Target, a T9SS type A sorting domain-containing protein from an Ignavibacteria bacterium: MIGTPDNFSLTQNYPNPFNPSTKISYSIPSEGKVSLSIFDMTGKEVKSLVNSVQTAGYYSVSFDGSSLASGVYYYRVTVTGQNNFVATRKMLLVK

Starting nanobody: QVQLQESGGGLVQAGGSLRLSCAASGRTSSIDIMAWFRQTPGKEREFVAAIDLDYGITLYADSVKGRLTISRGNAKNTVSLQMNVLKPDDTAVYYCAARDAERPPTYTYWGQGTQVTVSS

The site combines strand residues of the target (Phe39, Gly71, Val72, Tyr74, Arg76, Thr88, Lys90 and Leu92) with its loop from Asp40 to Gly43. Numbering is sequential along each chain, not by antibody convention. All structures and binding outcomes here are computed from modeled complexes, not measured.

At the outset, the binder's Asp32 in CDR1 and Asp52 and Asp54 in CDR2 form salt bridges with the target's Lys90. Its Ile33, Phe47, Leu59 and Tyr107 meet the target's loop, while Tyr55 and Ile57 cover the target's Val72 and Leu92. Each mutant is built on and compared with the template, the best design so far.

With D32Y, D52S and I57V, the binder is predicted to bind far more loosely. Both aspartates lose the charge that pairs with the target's Lys90, and the side chain over Val72 and Leu92 shrinks. The mutant has no reliable pose, so lost charge pairing is only a plausible cause.

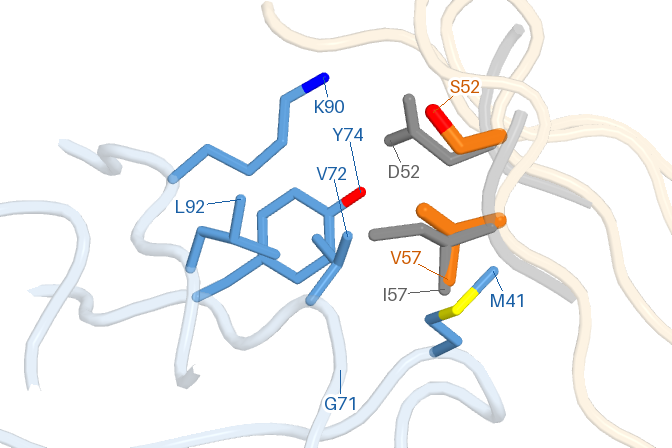
I57V and D52S laid onto the template's pose near the target's Val72, Lys90 and Leu92, with old side chains gray, new ones orange and target residues blue. Only one of the repeated predictions is pictured each time, with dashes for its possible hydrogen bonds; some don't hold up in repeat predictions, and the text doesn't count them.

In this model, P104L in CDR3 appears to leave binding about the same. Proline and leucine alike only graze the target's Arg76, so the added hydrophobic bulk probably has little to act on. The binder's Asp52 gains a hydrogen bond to the target's Tyr74, but the template stays.

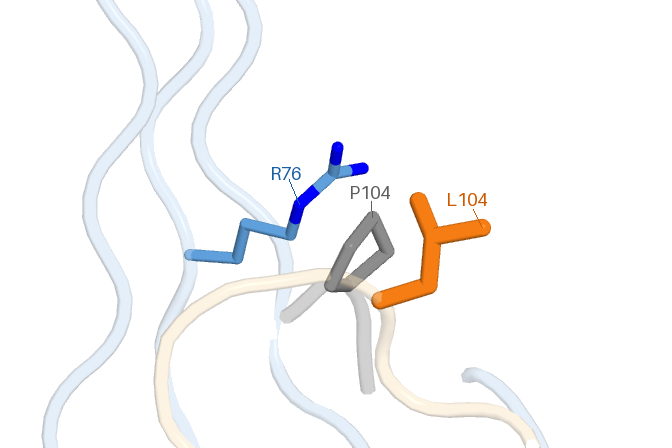
P104L beside the target's Arg76.

The predicted verdict on L59F in CDR2 is detrimental. Leu59 rests against the target's Met41, whereas the phenylalanine mutant cannot be placed with confidence. A rigid ring may fit less easily beside this loop than a flexible chain does.

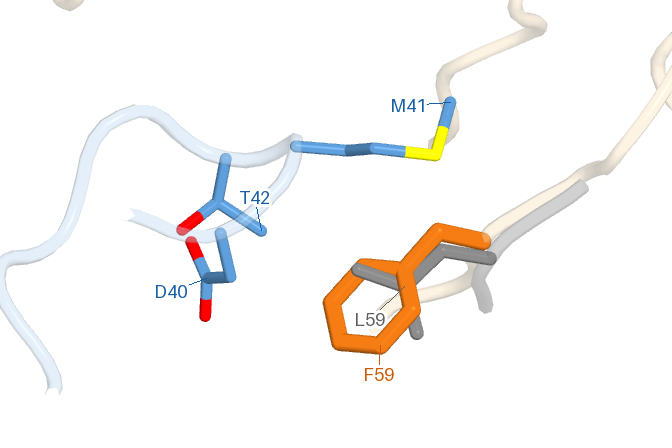
L59F with the target's Asp40, Met41 and Thr42.

Carrying I33L and D52N, the binder is expected to hold the target far more loosely, and its pose is uncertain. Ile33 lies against the target's Met41 and Tyr74, and leucine moves its branch point. Asparagine keeps the shape of Asp52 but not the charge that pairs with the target's Lys90. Either change could be responsible.

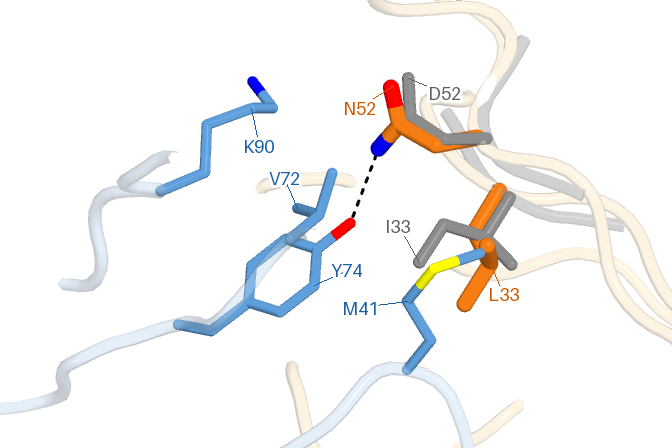
D52N and I33L among the target's Met41, Val72, Tyr74 and Lys90.

R99M in CDR3 appears to make the modeled binder better at binding. Both side chains lie against the target's Tyr74, but methionine does so without bringing a positive charge toward a face bearing Arg76 and Lys90, which may explain the gain. The binder's Pro104 now reaches Tyr74 and its Pro105 reaches Gly43, while Tyr55 leaves the target's Val72. This mutant becomes the template.

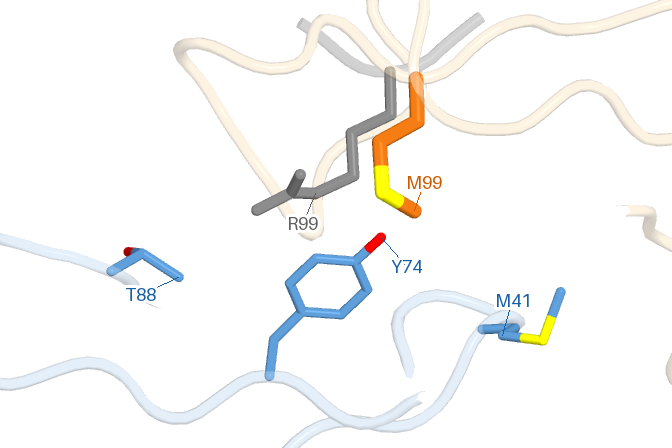
R99M with the target's Met41, Tyr74 and Thr88.

For M99R with T108V, the computed effect is detrimental. Arg99 still touches the target's Tyr74, but the contacts just gained by the binder's Pro104 and Pro105 disappear. Position 108 has no lasting contact as threonine or valine, so the return to arginine is the likelier cause.

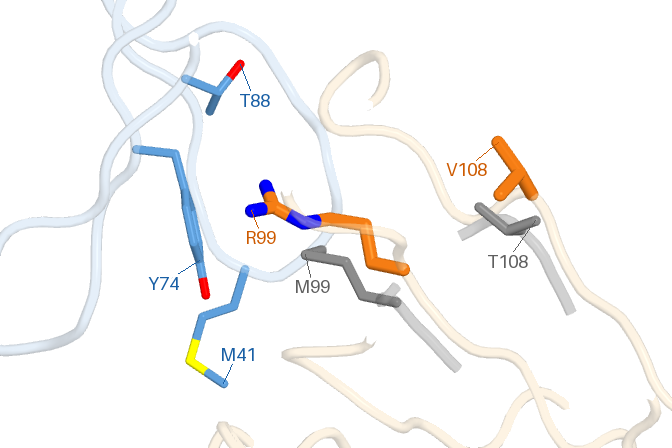
M99R and T108V, shown with the target's Met41, Tyr74 and Thr88.

With Y107F in CDR3, the binder is predicted to bind more loosely. The ring still sits on the target's Thr42, but the hydrogen bond to the backbone of Met41 goes with the hydroxyl. As nothing else is changed, that bond probably helps anchor CDR3 to the target's loop.

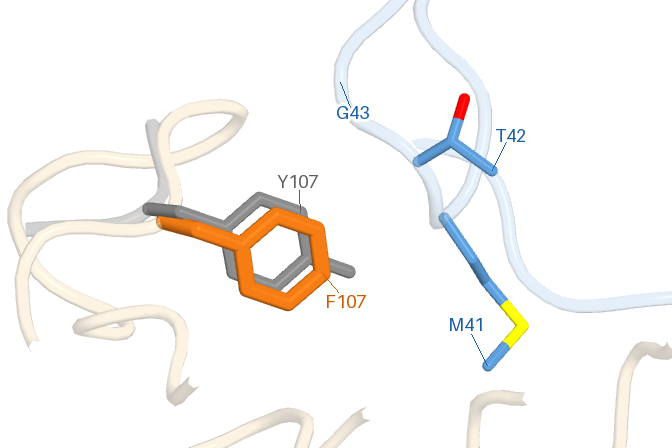
Y107F beside the target's Met41, Thr42 and Gly43.

In this model, D52F appears to leave the binder far worse at binding. Phenylalanine keeps the contact with the target's Val72 and leans on Lys90, but cannot form the aspartate's salt bridge. Bulk and lost polarity may both count against it next to a charged amine.

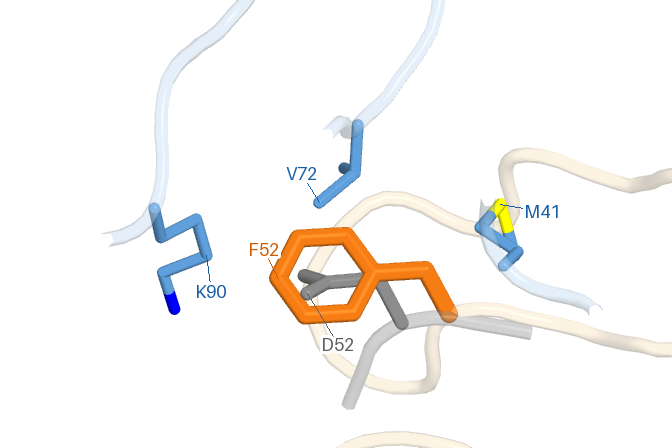
D52F with the target's Met41, Val72 and Lys90.

The combination of D32K, I57R and Y107S is predicted to be severely detrimental, and yields no dependable pose. In the template, Asp32 bonds to the target's Tyr74 and Lys90, and lysine reverses its charge. Arginine brings charge to the nonpolar patch of Gly71, Val72 and Leu92, and serine removes the ring that sits on the target's Thr42. Their effects cannot be separated.

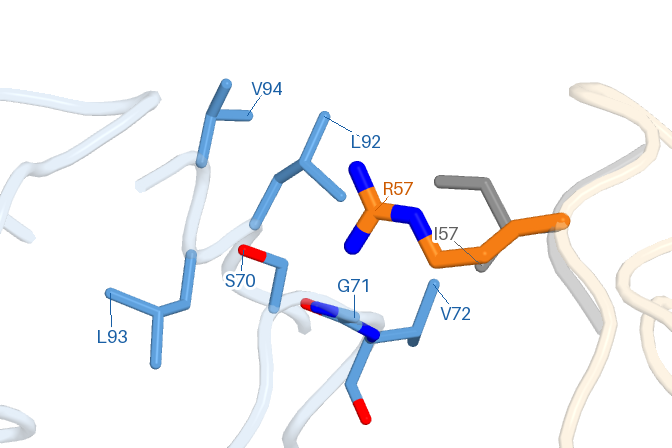
I57R laid onto the template's pose near the target's Gly71, Val72 and Leu92.

With I51L, D52V and D54E in CDR2, the binder is expected to bind more loosely. Val52 contacts the target's Met41 and Val72 but gives up the salt bridge to Lys90, whereas Glu54 preserves its own. Position 51 loses only a marginal touch on Met41. A nonpolar residue at 52 is the leading suspect, though it is not isolated here.

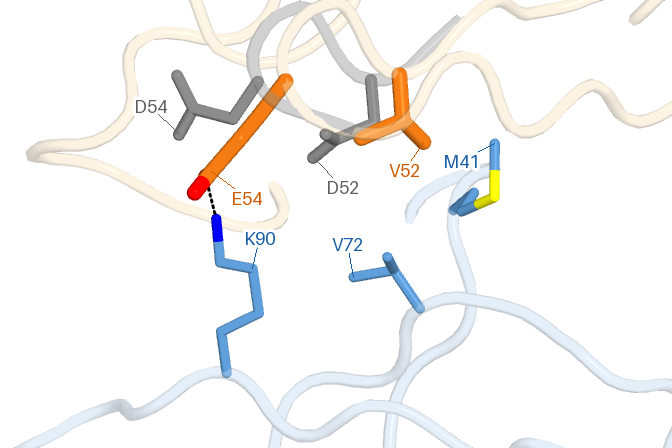
D52V and D54E with the target's Met41, Val72 and Lys90.

M99Y appears to leave the modeled binder worse at binding. Tyrosine still meets the target's Tyr74, but the binder's Pro104 loses that ring, as it does with Arg99. The position seems to prefer a slim, uncharged chain that leaves room for the rest of CDR3.

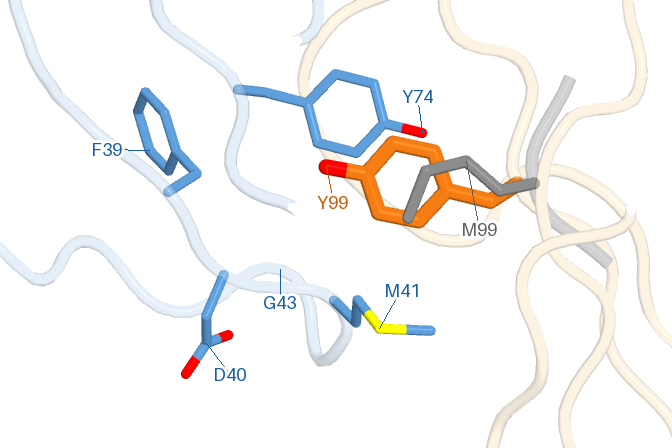
M99Y near the target's Phe39, Met41 and Tyr74.

The computed verdict on I33L, I57L and Y107R is strongly detrimental, with no trustworthy pose. The leucines reshape side chains that fit against the target's Met41 and its Val72 patch, and arginine replaces the tyrosine bonded to the target's loop. I33L recurs in a large drop, but again in company.

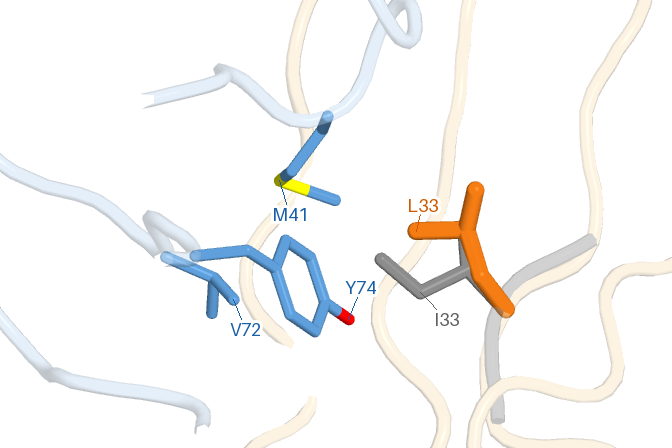
I33L laid onto the template's pose beside the target's Met41, Val72 and Tyr74.

With P105F in CDR3, predicted binding is looser. Proline contacts the target's Phe39 and Gly43, while phenylalanine spreads across Phe39, Tyr74, Arg76 and Thr88, and the binder's Met99 loses Tyr74. The wider footprint may come at the cost of a neighbor's fit and of the backbone restraint proline supplies.

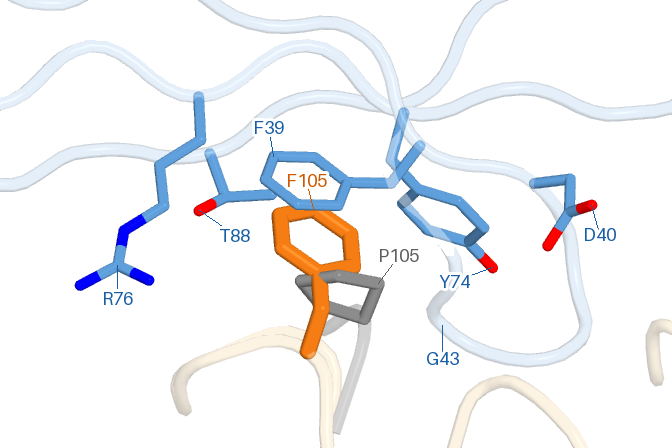
P105F among the target's Phe39, Tyr74, Arg76 and Thr88.

In this model, D32Y with Y107H appears to leave binding far worse, and the pose is unresolved. Tyr32 cannot keep the salt bridge to the target's Lys90, and the shorter His107 may not reach the backbone of Met41. Weakening both sides of the interface at once could account for the drop.

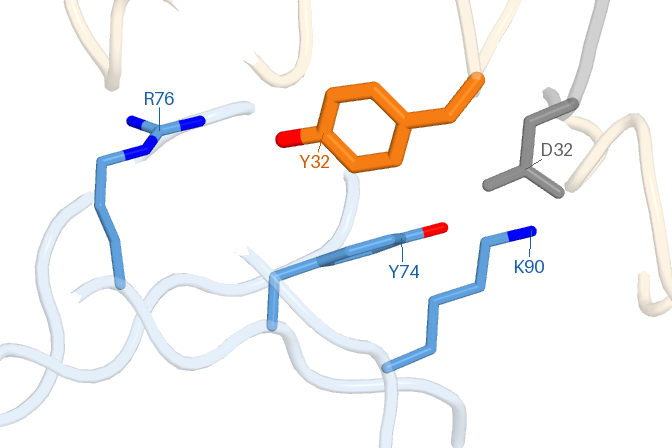
D32Y with the target's Tyr74, Arg76 and Lys90.

The predicted effect of P104V is inconsequential, and the template stays. Valine keeps proline's contacts with the target's Tyr74 and Thr88, while the backbone hydrogen bond moves from Thr88 to Arg76. Together with the leucine result, this suggests a tolerant position.

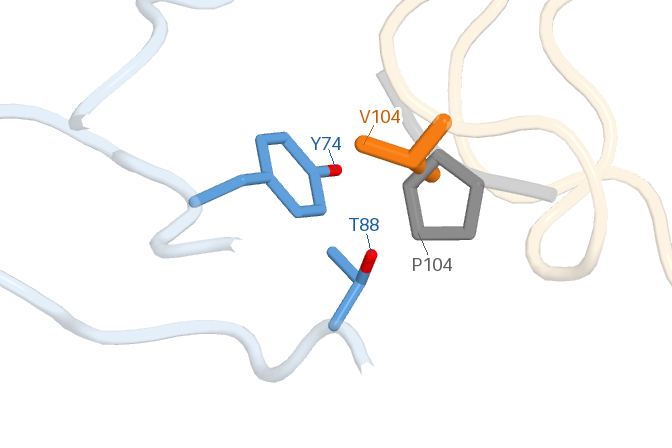
P104V beside the target's Tyr74 and Thr88.

With I33E and D52N, the binder is predicted to bind about as well as the template, which is retained. Asn52 loses the salt bridge to the target's Lys90, but it and Glu33 both hydrogen-bond to Tyr74, and Glu33 keeps the contact with Met41. The Asp52 bridge is thus dispensable here, perhaps because new polar bonds and a nearby replacement acid compensate.

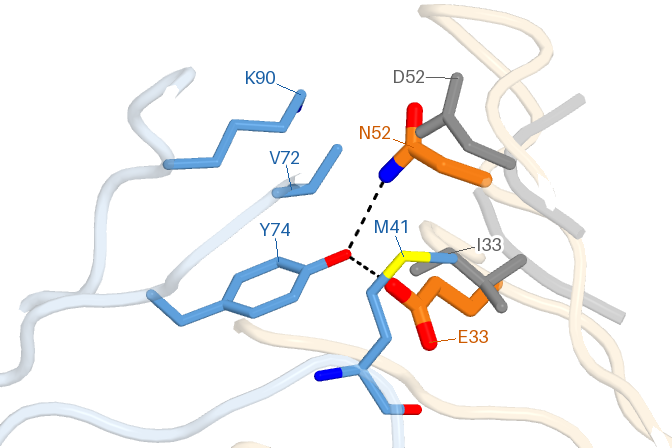
D52N and I33E with the target's Met41, Val72, Tyr74 and Lys90.

I57V with P104K appears to make the modeled binder better at binding. Val57 keeps the target's Gly71 and Val72 but releases Leu92, and Lys104 only brushes Arg76, giving up proline's contacts with Tyr74 and Thr88. The binder's Ala101 now meets Tyr74, and the backbone of its Arg103 bonds to Arg76. A resettled CDR3 may be the benefit, though neither change can be credited alone. Both enter the template.

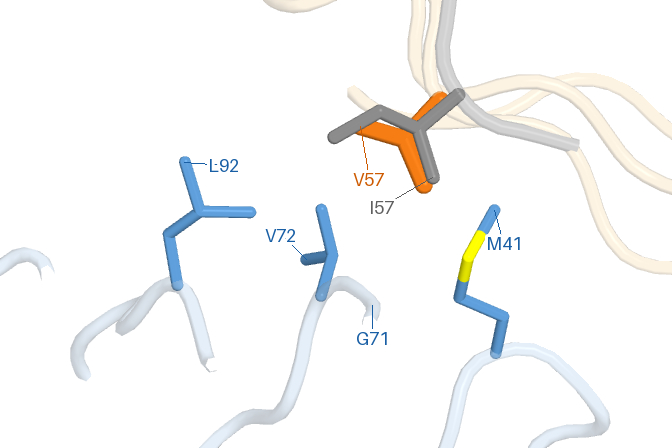
I57V with the target's Met41, Gly71, Val72 and Leu92.

The computed verdict on S29F, Y55E and L59R is beneficial. Where Leu59 simply lies on the target's Met41, Arg59 contacts Met41 and Thr42 and forms a salt bridge with Asp40. The binder's Ala50 also reaches Met41. Glu55 trades tyrosine's packing on the target's Lys90 and Leu92 for a faint touch on Lys90, and the binder's Asp54 loses its bridge. Position 29 stays clear of the target. The new charge pair is the most plausible source of the gain, although untested alone, and all three changes are kept.

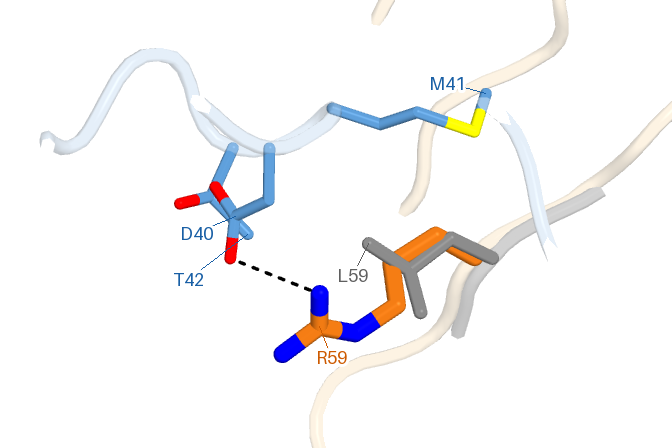
L59R beside the target's Asp40, Met41 and Thr42.

The best design overall carries S29F, Y55E, I57V, L59R, R99M and P104K. It has a confidently modeled interface and is predicted to bind far better than the starting nanobody.

Final sequence: QVQLQESGGGLVQAGGSLRLSCAASGRTFSIDIMAWFRQTPGKEREFVAAIDLDEGVTRYADSVKGRLTISRGNAKNTVSLQMNVLKPDDTAVYYCAAMDAERKPTYTYWGQGTQVTVSS

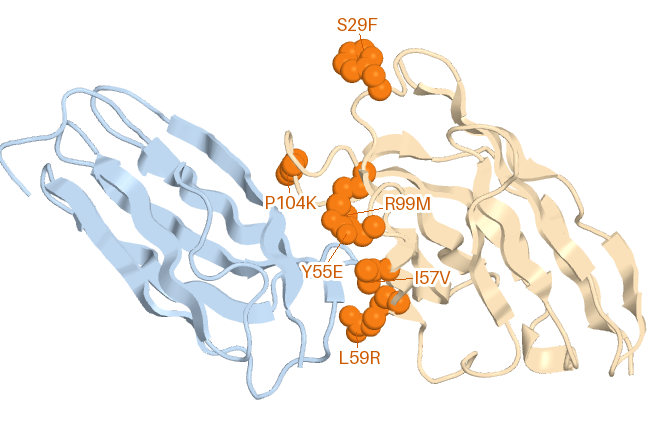
The whole final complex, with the target pale blue, the binder pale orange and side chains that differ from the start as orange spheres.

The predictions favor a binder that encloses the target's Met41 and Thr42, using Ile33, Phe47, Ala50 and a tyrosine at 107 whose hydroxyl reaches the Met41 backbone. At binder position 59, they favor a long, flexible, positive side chain that can also pair with the target's Asp40. On the strands, they favor aspartate at 52 facing the target's Lys90, though asparagine is tolerated alongside Glu33, and a compact hydrophobic residue at 57 over Gly71 and Val72.

In CDR3, they favor methionine at 99, although it is not among the final design's main contacts, and proline at 105 against the target's Phe39, Tyr74, Arg76 and Thr88. Position 104 accepts varied side chains. The choices to avoid, on these predictions, are phenylalanine at 52, 59, 105 or 107, and arginine or tyrosine at 99. Replacing Asp32 or putting leucine at 33 also looks risky, but that evidence comes only from combined changes.